The target was a PH domain-containing protein, with this sequence: MAELTKEERKWLNDVQKVLNRCPSKRLGFATAGDRDITVYDSSFSDLIFIVLERERGDYIPTATKLGAVLGVIYFPSPVESTAG

The starting antibody Fv, numbered sequentially along each chain, was: VH: QVQLVESGGGVVRPGRSLRLSCAASGFTFSSYSMNWVRQAPGKGLEWVAYIYFQNDLKYYRDSVKGRFTISRDDSKNTLYLQMNSLRTEDTAVYYCARLEYKLDREGKPIVKMDVWGLGTTVTVSS VL: DIVMTQSPLSLSVTPGEPASISCRSSQSLVSSRGLSLLDWYLQKPGHSPQLLIYLASNRASGVPDRFSGSGSGTEYTLKISRVEAEDVGVYYCMQDFQATGTFGQGTKLEIK

The predicted pose of the binder on its target:
């Protein structure tokens, strides 16, 4: 059975507390299965979807072309990307 | 300042070929998807072909598939339309048009052909 | 290809009177985000087309408020509350739902 250590549990709780204090709903988040979490301007979300559906593109490259990317957060390990 | 200039039109017989060019200036050409749109004399607008920026995805109206080829040379800021096996129904003014994706002031998406050339005339007659 | 059908194909209107143009698509133009990807363009005599309405109902910059658009799904309408002489030209609906965009046949608006 997989269990958290005491240190891992504290770390997860602290991360969650920081995330809960996000100052803006404008920040969107996207990943491609690496350590990078792309931070983008979510006011672009409808435009991003229109463009990627018309052009049959991918989310992050489309957001980048449209100038919607604001920054990147680096996770301590790869963030697995799973198709639903 | 932003400008599209078409050239290469002319009068040809059915079955012949023409190559249209569209010279772009005043903007970063490689960042934009491009269209060819035509208008037959006294008729409405008809989309012909589309080329995506960066990755050479190409789309054609059914009536020109296999006969027309859209292409681009980003180093020359030029869009092309190779028109083979021309038919009388291909007679039209051919426009190139830039596709713009943007947000309005309220954050709503706009998709538009925002810059058009003046067109080049293709006449196919026997 | 998505077929766009306009009605009427020609209008003759007395200045100051209203005009209405309908557009029907062969399939829904509503995106996964719930947006109706239907535009209206005007081509004035001797000019390239200019955008009037986007997302079915939003006026483009500089377009007078006498122009309004409505509709969703497969049925859309452009209305001009009081036609003026400068409104003469050919009106097109166009779908942006696919990269293979298609125009309606056009509606020629004339002044009586």
């Amino acid at each position: 059975m997989a269990e958290l250590t005491k240190e891992e549990r504290k770390w997860l709780n602290d991360v969650q507390k920081v995330l809960n204090r996000c100052p803006s709903k404008r920040l969107g988040f996207a990943t491609a299965g690496d350590r990078d979490i792309t931070v983008y301007d979510s006011s672009f979300s409808d435009l991003i979807f229109i463009v990627l559906e018309r052009e049959r593109g991918d989310y992050i490259p489309t957001a980048t072309k449209l100038g919607a990317v604001l920054g990147v957060i680096y996770f301590p390990s790869p963030v697995e990307s799973t198709a639903g | 300042q932003v400008q599209l200039v078409e050239s290469g039109g002319g009068v040809v017989r059915p079955g012949r070929s023409l190559r249209l060019s569209c010279a772009a200036s005043g903007f970063t050409f490689s960042s934009y998807s491009m269209n060819w749109v035509r208008q037959a004399p006294g008729k409405g607008l008809e989309w012909v072909a589309y080329i995506y920026f960066q990755n050479d995805l190409k789309y054609y109206r059914d009536s020109v598939k296999g006969r027309f080829t859209i292409s681009r040379d980003d180093s020359k800021n030029t869009l092309y339309l190779q028109m083979n096996s021309l038919r009388t129904e291909d007679t039209a003014v051919y426009y190139c048009a830039r596709l713009e994706y943007k947000l309005d002031r309220e954050g709503k998406p706009i998709v538009k052909m925002d810059v058009w050339g003046l067109g080049t005339t293709v006449t196919v007659s026997s | 290809d998505i077929v766009m059908t306009q009605s009427p194909l020609s209008l003759s209107v007395t200045p100051g009177e209203p005009a209405s143009i309908s557009c029907r698509s062969s399939q829904s133009l509503v995106s996964s985000r719930g947006l109706s990807l239907l535009d209206w363009y005007l081509q004035k005599p001797g000019h390239s087309p200019q955008l009037l309405i986007y997302l079915a109902s939003n006026r483009a910059s500089g377009v007078p408020d006498r122009f309004s658009g409505s509709g969703s799904g497969t049925e859309y309408t452009l209305k001009i509350s009081r036609v003026e002489a400068e409104d003469v030209g050919v009106y097109y609906c166009m779908q942006d739902f696919q990269a293979t965009g298609t125009f309606g046949q056009g509606t020629k608006l004339e002044i009586k």

All structures and outcomes here were computed predictions of the binding interface, not measurements.

Round 1 paired heavy-chain p.Pro109Ile with light-chain p.Arg33Trp, and the predicted call was worse. Pro109 had rested against target Asp46, Leu47 and Ile50, while Arg33 had lain against target Phe49 and formed a salt bridge with Asp46. The variant could not be placed reliably, and neither swap could be blamed alone.

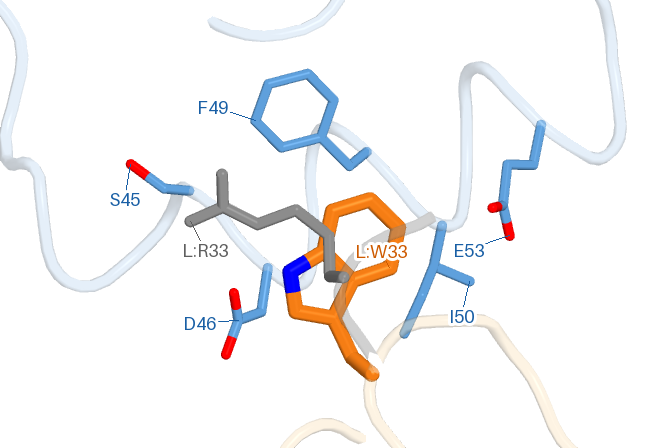
Light-chain p.Arg33Trp is shown with the old side chain gray, the new one orange, and target residues including Asp46 and Phe49 blue. Each close-up shows one of several predicted models, with close polar atoms joined by dashes; some don't hold up in repeat predictions, and the text doesn't count them.

In round 2, the effect of heavy-chain p.Phe53Tyr with light-chain p.Arg33Tyr on predicted binding was detrimental. Phe53 had touched target Lys65 and now gained a hydroxyl, while light-chain position 33 lost its charge beside target Asp46. Without a dependable model of the complex, the cause stayed open.

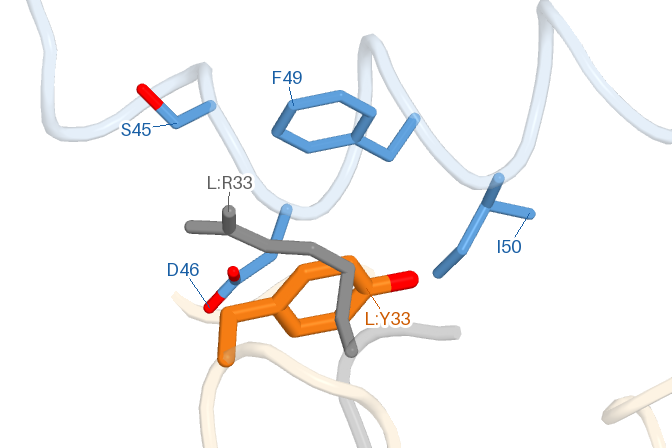
Light-chain p.Arg33Tyr is shown with target Ser45, Asp46, Phe49 and Ile50.

What heavy-chain p.Ser31Thr did to modelled binding in round 3 was essentially nothing. Ser31 had only grazed target Lys65, so an extra methyl group probably mattered little, although the variant's placement was uncertain.

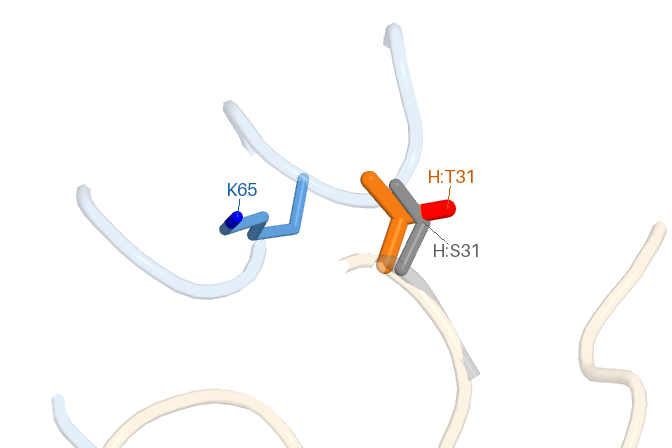
Heavy-chain p.Ser31Thr appears with target Lys65.

In round 4, heavy-chain p.Tyr52Arg with light-chain p.Arg33Ser seemed, by prediction, to bind about as strongly as the current lead, still the starting design. Arg52 lay against target Glu55 as the tyrosine had. The new serine still touched target Asp46 but lacked the salt bridge, suggesting that the bridge was dispensable or that the other swap offset its loss.

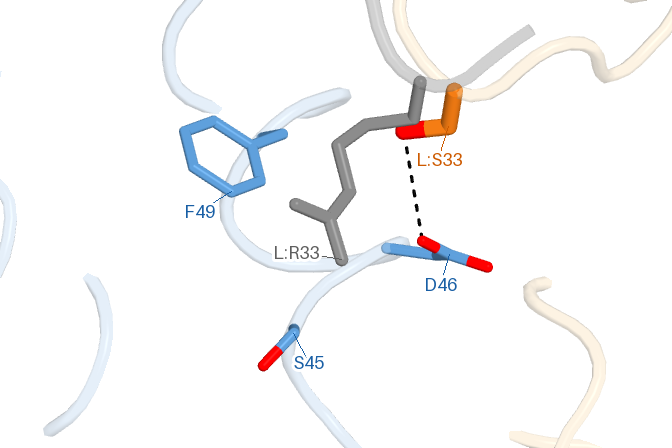
Light-chain p.Arg33Ser is shown with target Ser45, Asp46 and Phe49.

Round 5 combined heavy-chain p.Tyr101Lys and p.Leu103Phe, and the computed call was worse. In CDR-H3, Tyr101 had contacted target Val51 and hydrogen-bonded to Arg54 and Glu55, while Leu103 had nestled against target Phe44 and Leu47. Lysine may have been a poor substitute for a hydroxyl-bearing ring, but no reliable structure emerged and the swaps were not separated.

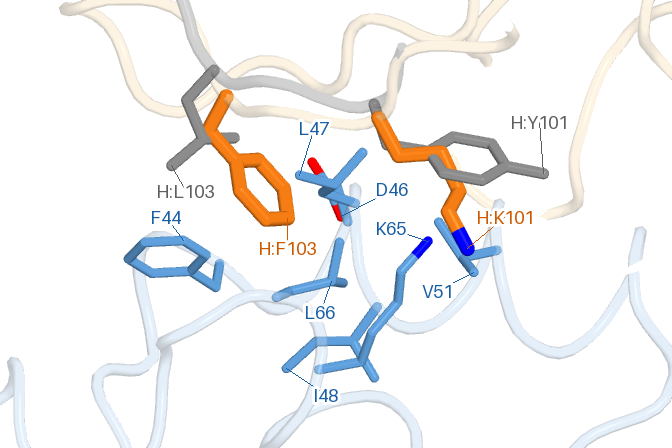
Heavy-chain p.Tyr101Lys and p.Leu103Phe are overlaid on the earlier pose, with target residues including Phe44, Leu47 and Val51.

In round 6, the predicted effect of heavy-chain p.Gln54Gly was neutral. Neither residue made steady contact with the target, so removing this CDR-H2 side chain apparently cost little.

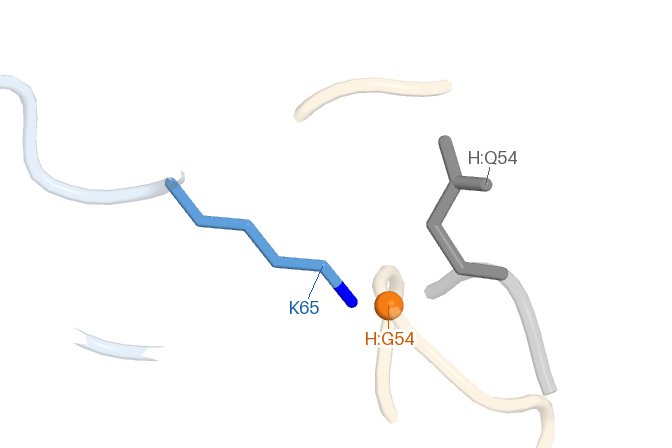
Heavy-chain p.Gln54Gly appears with target Lys65.

What heavy-chain p.Ser33Thr and p.Leu103Glu did in round 7 was reduce predicted binding. Ser33 had hydrogen-bonded to target Glu55, and Leu103 had covered the hydrophobic target pair Phe44 and Leu47. The new contacts were unresolved. A carboxylate would plausibly suit that greasy patch poorly, though the threonine could also have contributed.

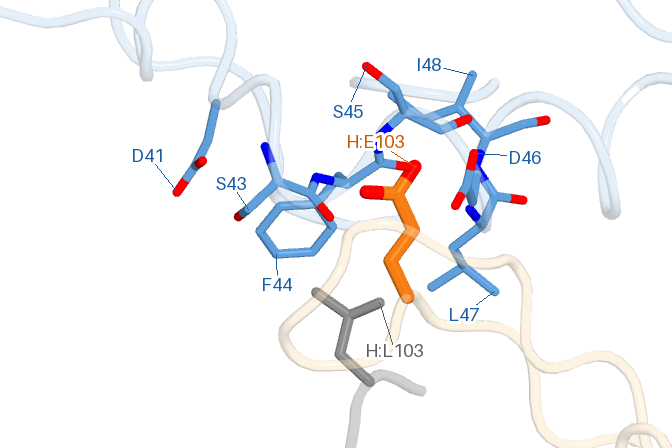
Heavy-chain p.Leu103Glu is overlaid on the earlier pose, with target residues including Phe44, Asp46 and Leu47.

In round 8, heavy-chain p.Leu57Asn with p.Ile110Leu seemed, in the model, to bind more strongly than the current lead. Leu57 had simply leaned on target Glu55, whereas the Asn57 amide hydrogen-bonded to that residue's backbone. Position 110 only brushed target Leu47 before and after. The hydrogen bond was a plausible explanation, but neither swap was tested alone. Both were carried forward.

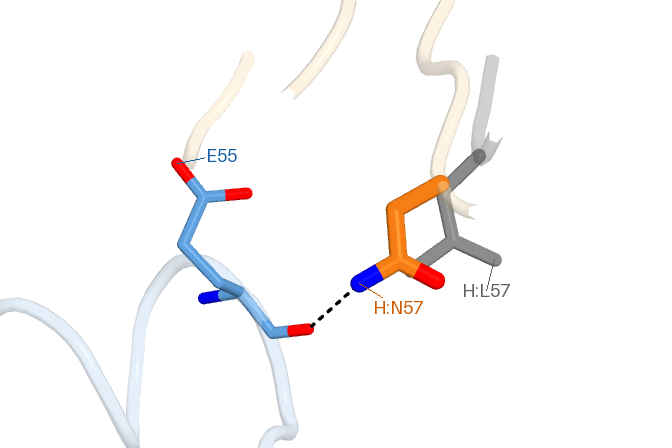
Heavy-chain p.Leu57Asn is shown with target Glu55.

Round 9 joined heavy-chain p.Leu99Trp to light-chain p.Arg33Glu, and the predicted call was worse. Trp99 settled against target Arg54, which leucine had scarcely reached. Glu33 still touched target Asp46 and Phe49, but lost the salt bridge and brought a negative charge near target Glu53. Repulsion may have outweighed the added packing, or the bulky tryptophan may have carried its own cost.

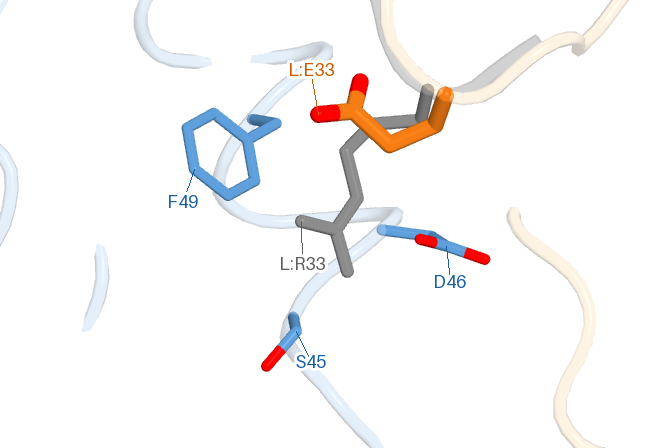
Light-chain p.Arg33Glu appears with target Ser45, Asp46 and Phe49.

In round 10, the effect of heavy-chain p.Tyr52Phe on computed binding was neutral. Either ring lay against target Val51 and Glu55, suggesting that the hydroxyl added little. The current lead kept its tyrosine.

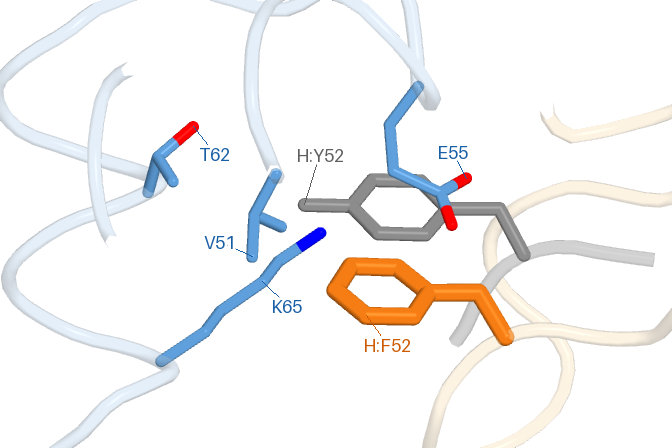
Heavy-chain p.Tyr52Phe is shown with target Val51, Glu55, Thr62 and Lys65.

What heavy-chain p.Val111Trp with light-chain p.Ser31Ala did in round 11 was reduce predicted binding sharply. Val111 had lightly touched target Ile50 and Arg54, and Ser31 had skimmed target Glu53. Such faint contacts did not explain so large a drop. Crowding by tryptophan was possible, but there was no trustworthy structure to check.

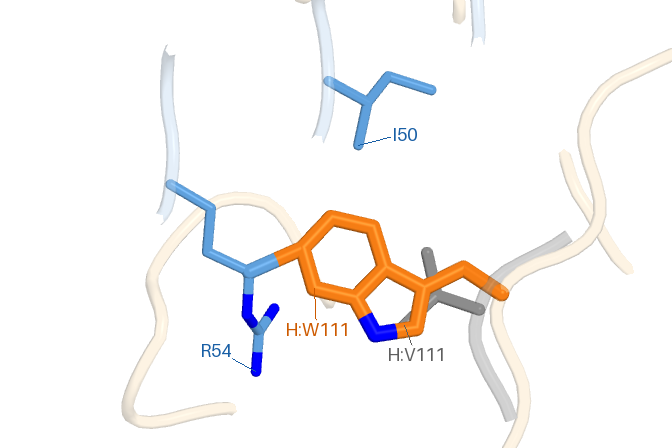
Heavy-chain p.Val111Trp appears with target Ile50 and Arg54.

In round 12, heavy-chain p.Tyr52Phe with light-chain p.Leu35Tyr seemed, by prediction, to bind more strongly than the current lead. Phe52 preserved the contacts with target Val51 and Glu55. Leu35 had touched target Asp46, whereas Tyr35 also hydrogen-bonded to it and reached target Ile50. Because p.Tyr52Phe alone had been neutral, the gain pointed to Tyr35, which probably suited this spot by offering a hydroxyl to the acid and a ring to its hydrophobic neighbor. Both swaps were kept.

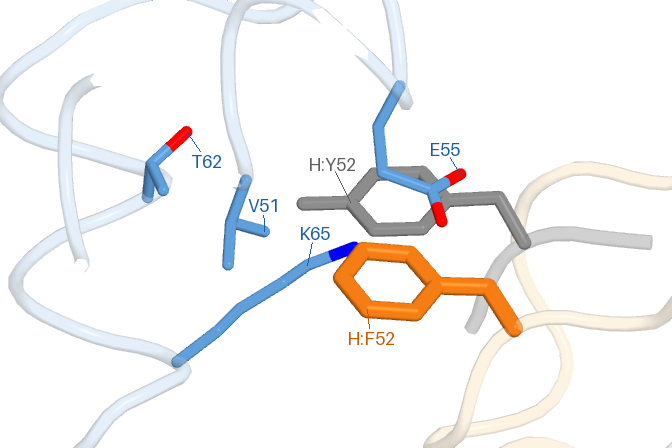
Heavy-chain p.Tyr52Phe appears with target Val51, Glu55, Thr62 and Lys65.

Round 13 paired heavy-chain p.Gln54Trp and p.Val111Trp, and the computed call was worse. Unlike glutamine, Trp54 reached target Pro61 and Lys65, and Trp111 met target Ile50 and Arg54 more fully than valine had. Hydrogen bonds also shifted: heavy-chain Asn57 moved from the backbone of target Glu55 to that of Arg56, heavy-chain Tyr59 moved from the Glu55 backbone to its side chain, and light-chain Ser32 gained a backbone bond to target Glu53. These contacts did not account for the decline.

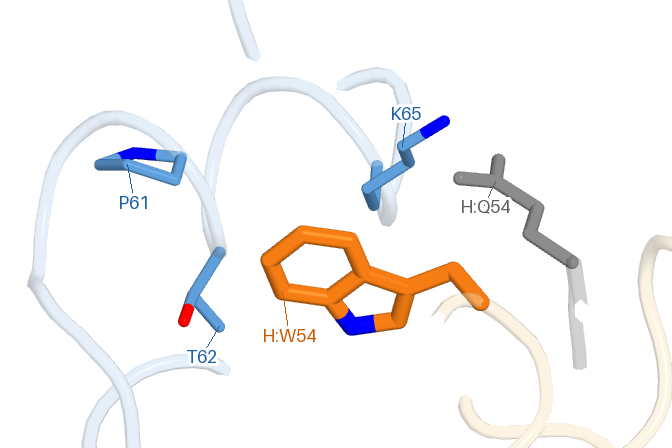
Heavy-chain p.Gln54Trp is shown with target Pro61, Thr62 and Lys65.

In round 14, the predicted effect of heavy-chain p.Phe52Tyr with p.Pro109His was strongly detrimental. Pro109 had fitted against Asp46, Leu47 and Ile50 on a target helix, and the variant could not be positioned with confidence. Since both rings had performed alike at position 52 earlier, suspicion fell on replacing compact, rigid proline with larger, polar histidine.

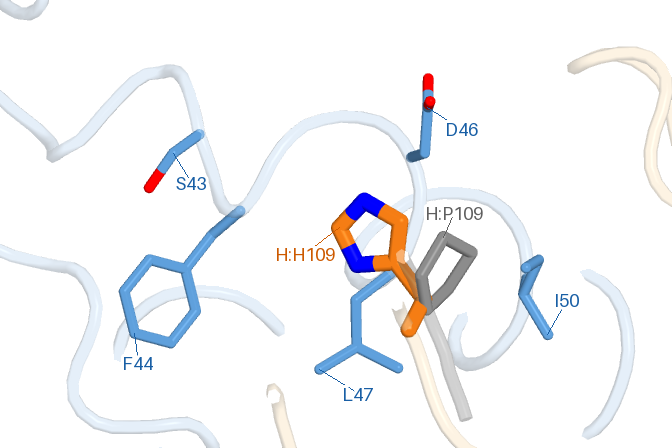
Heavy-chain p.Pro109His appears with target residues including Asp46, Leu47 and Ile50.

What heavy-chain p.Lys102Gly did in round 15 was improve predicted binding, and the swap was kept. Both residues merely grazed target Leu47, so direct contact offered no explanation. Elsewhere, heavy-chain Asn57 and Tyr59 gave up their hydrogen bonds to the target Glu55 backbone. Asn57 instead lay against target Arg56 and bonded to its backbone, while Tyr59 rested on Glu55. Glycine may have let CDR-H3 settle differently, though a similar shift in bonds had accompanied a loss in round 13.

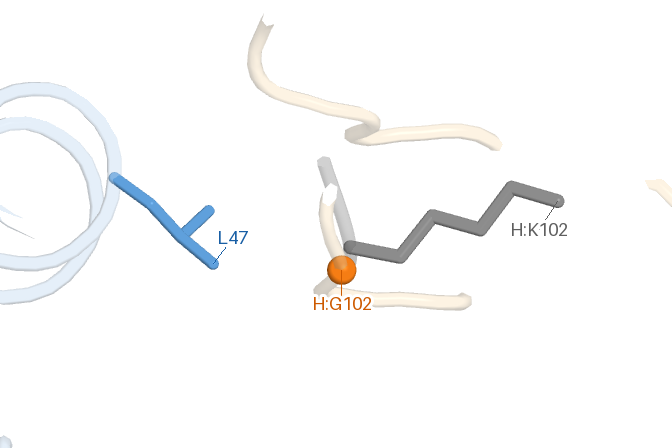
Heavy-chain p.Lys102Gly is shown with target Leu47.

The best design overall carried heavy-chain p.Tyr52Phe, p.Leu57Asn, p.Lys102Gly and p.Ile110Leu, plus light-chain p.Leu35Tyr. Its predicted binding ranked far above that of the start, with moderate confidence in the modelled interface. Its sequence was: VH: QVQLVESGGGVVRPGRSLRLSCAASGFTFSSYSMNWVRQAPGKGLEWVAYIFFQNDNKYYRDSVKGRFTISRDDSKNTLYLQMNSLRTEDTAVYYCARLEYGLDREGKPLVKMDVWGLGTTVTVSS VL: DIVMTQSPLSLSVTPGEPASISCRSSQSLVSSRGYSLLDWYLQKPGHSPQLLIYLASNRASGVPDRFSGSGSGTEYTLKISRVEAEDVGVYYCMQDFQATGTFGQGTKLEIK

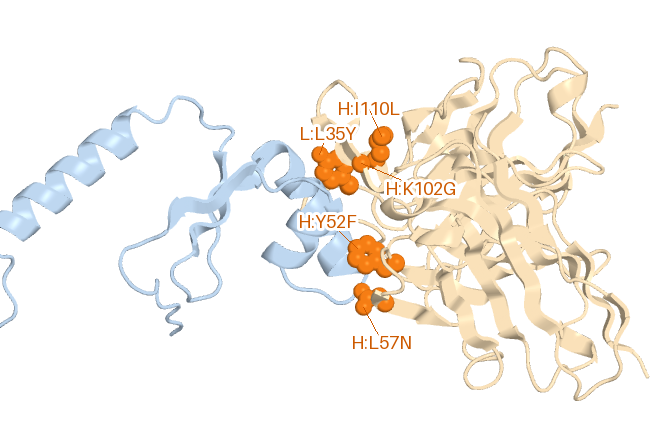
The whole final complex is shown with the target pale blue, the binder pale orange, and side chains that differ from the start as orange spheres.

Taken together, the predictions favored a binder that covered the target's hydrophobic helical surface and offered hydrogen bonds to the charged residues around it. Heavy-chain Leu103 and Pro109 supplied nonpolar cover across target Phe44, Leu47 and Ile50, while heavy-chain Tyr101 combined ring packing with bonds to target Arg54 and Glu55. Near target Glu55 and Arg56, the favored design used polar heavy-chain Tyr50, Asn57 and Tyr59, and position 52 needed no hydroxyl. Heavy-chain Phe53 and Asp56 met target Lys65, and glycine was preferred over lysine at heavy-chain 102. Light-chain position 35 favored tyrosine facing target Asp46, alongside light-chain Arg33, while the CDR-L3 backbone held target Arg54.

The warnings came from paired swaps and were therefore less certain. The predictions disfavored variants with an acidic or aromatic residue at light-chain 33, with the replacements tried at heavy-chain 101, 103 and 109, or with tryptophan at heavy-chain 99 or 111, even when the extra bulk added contact.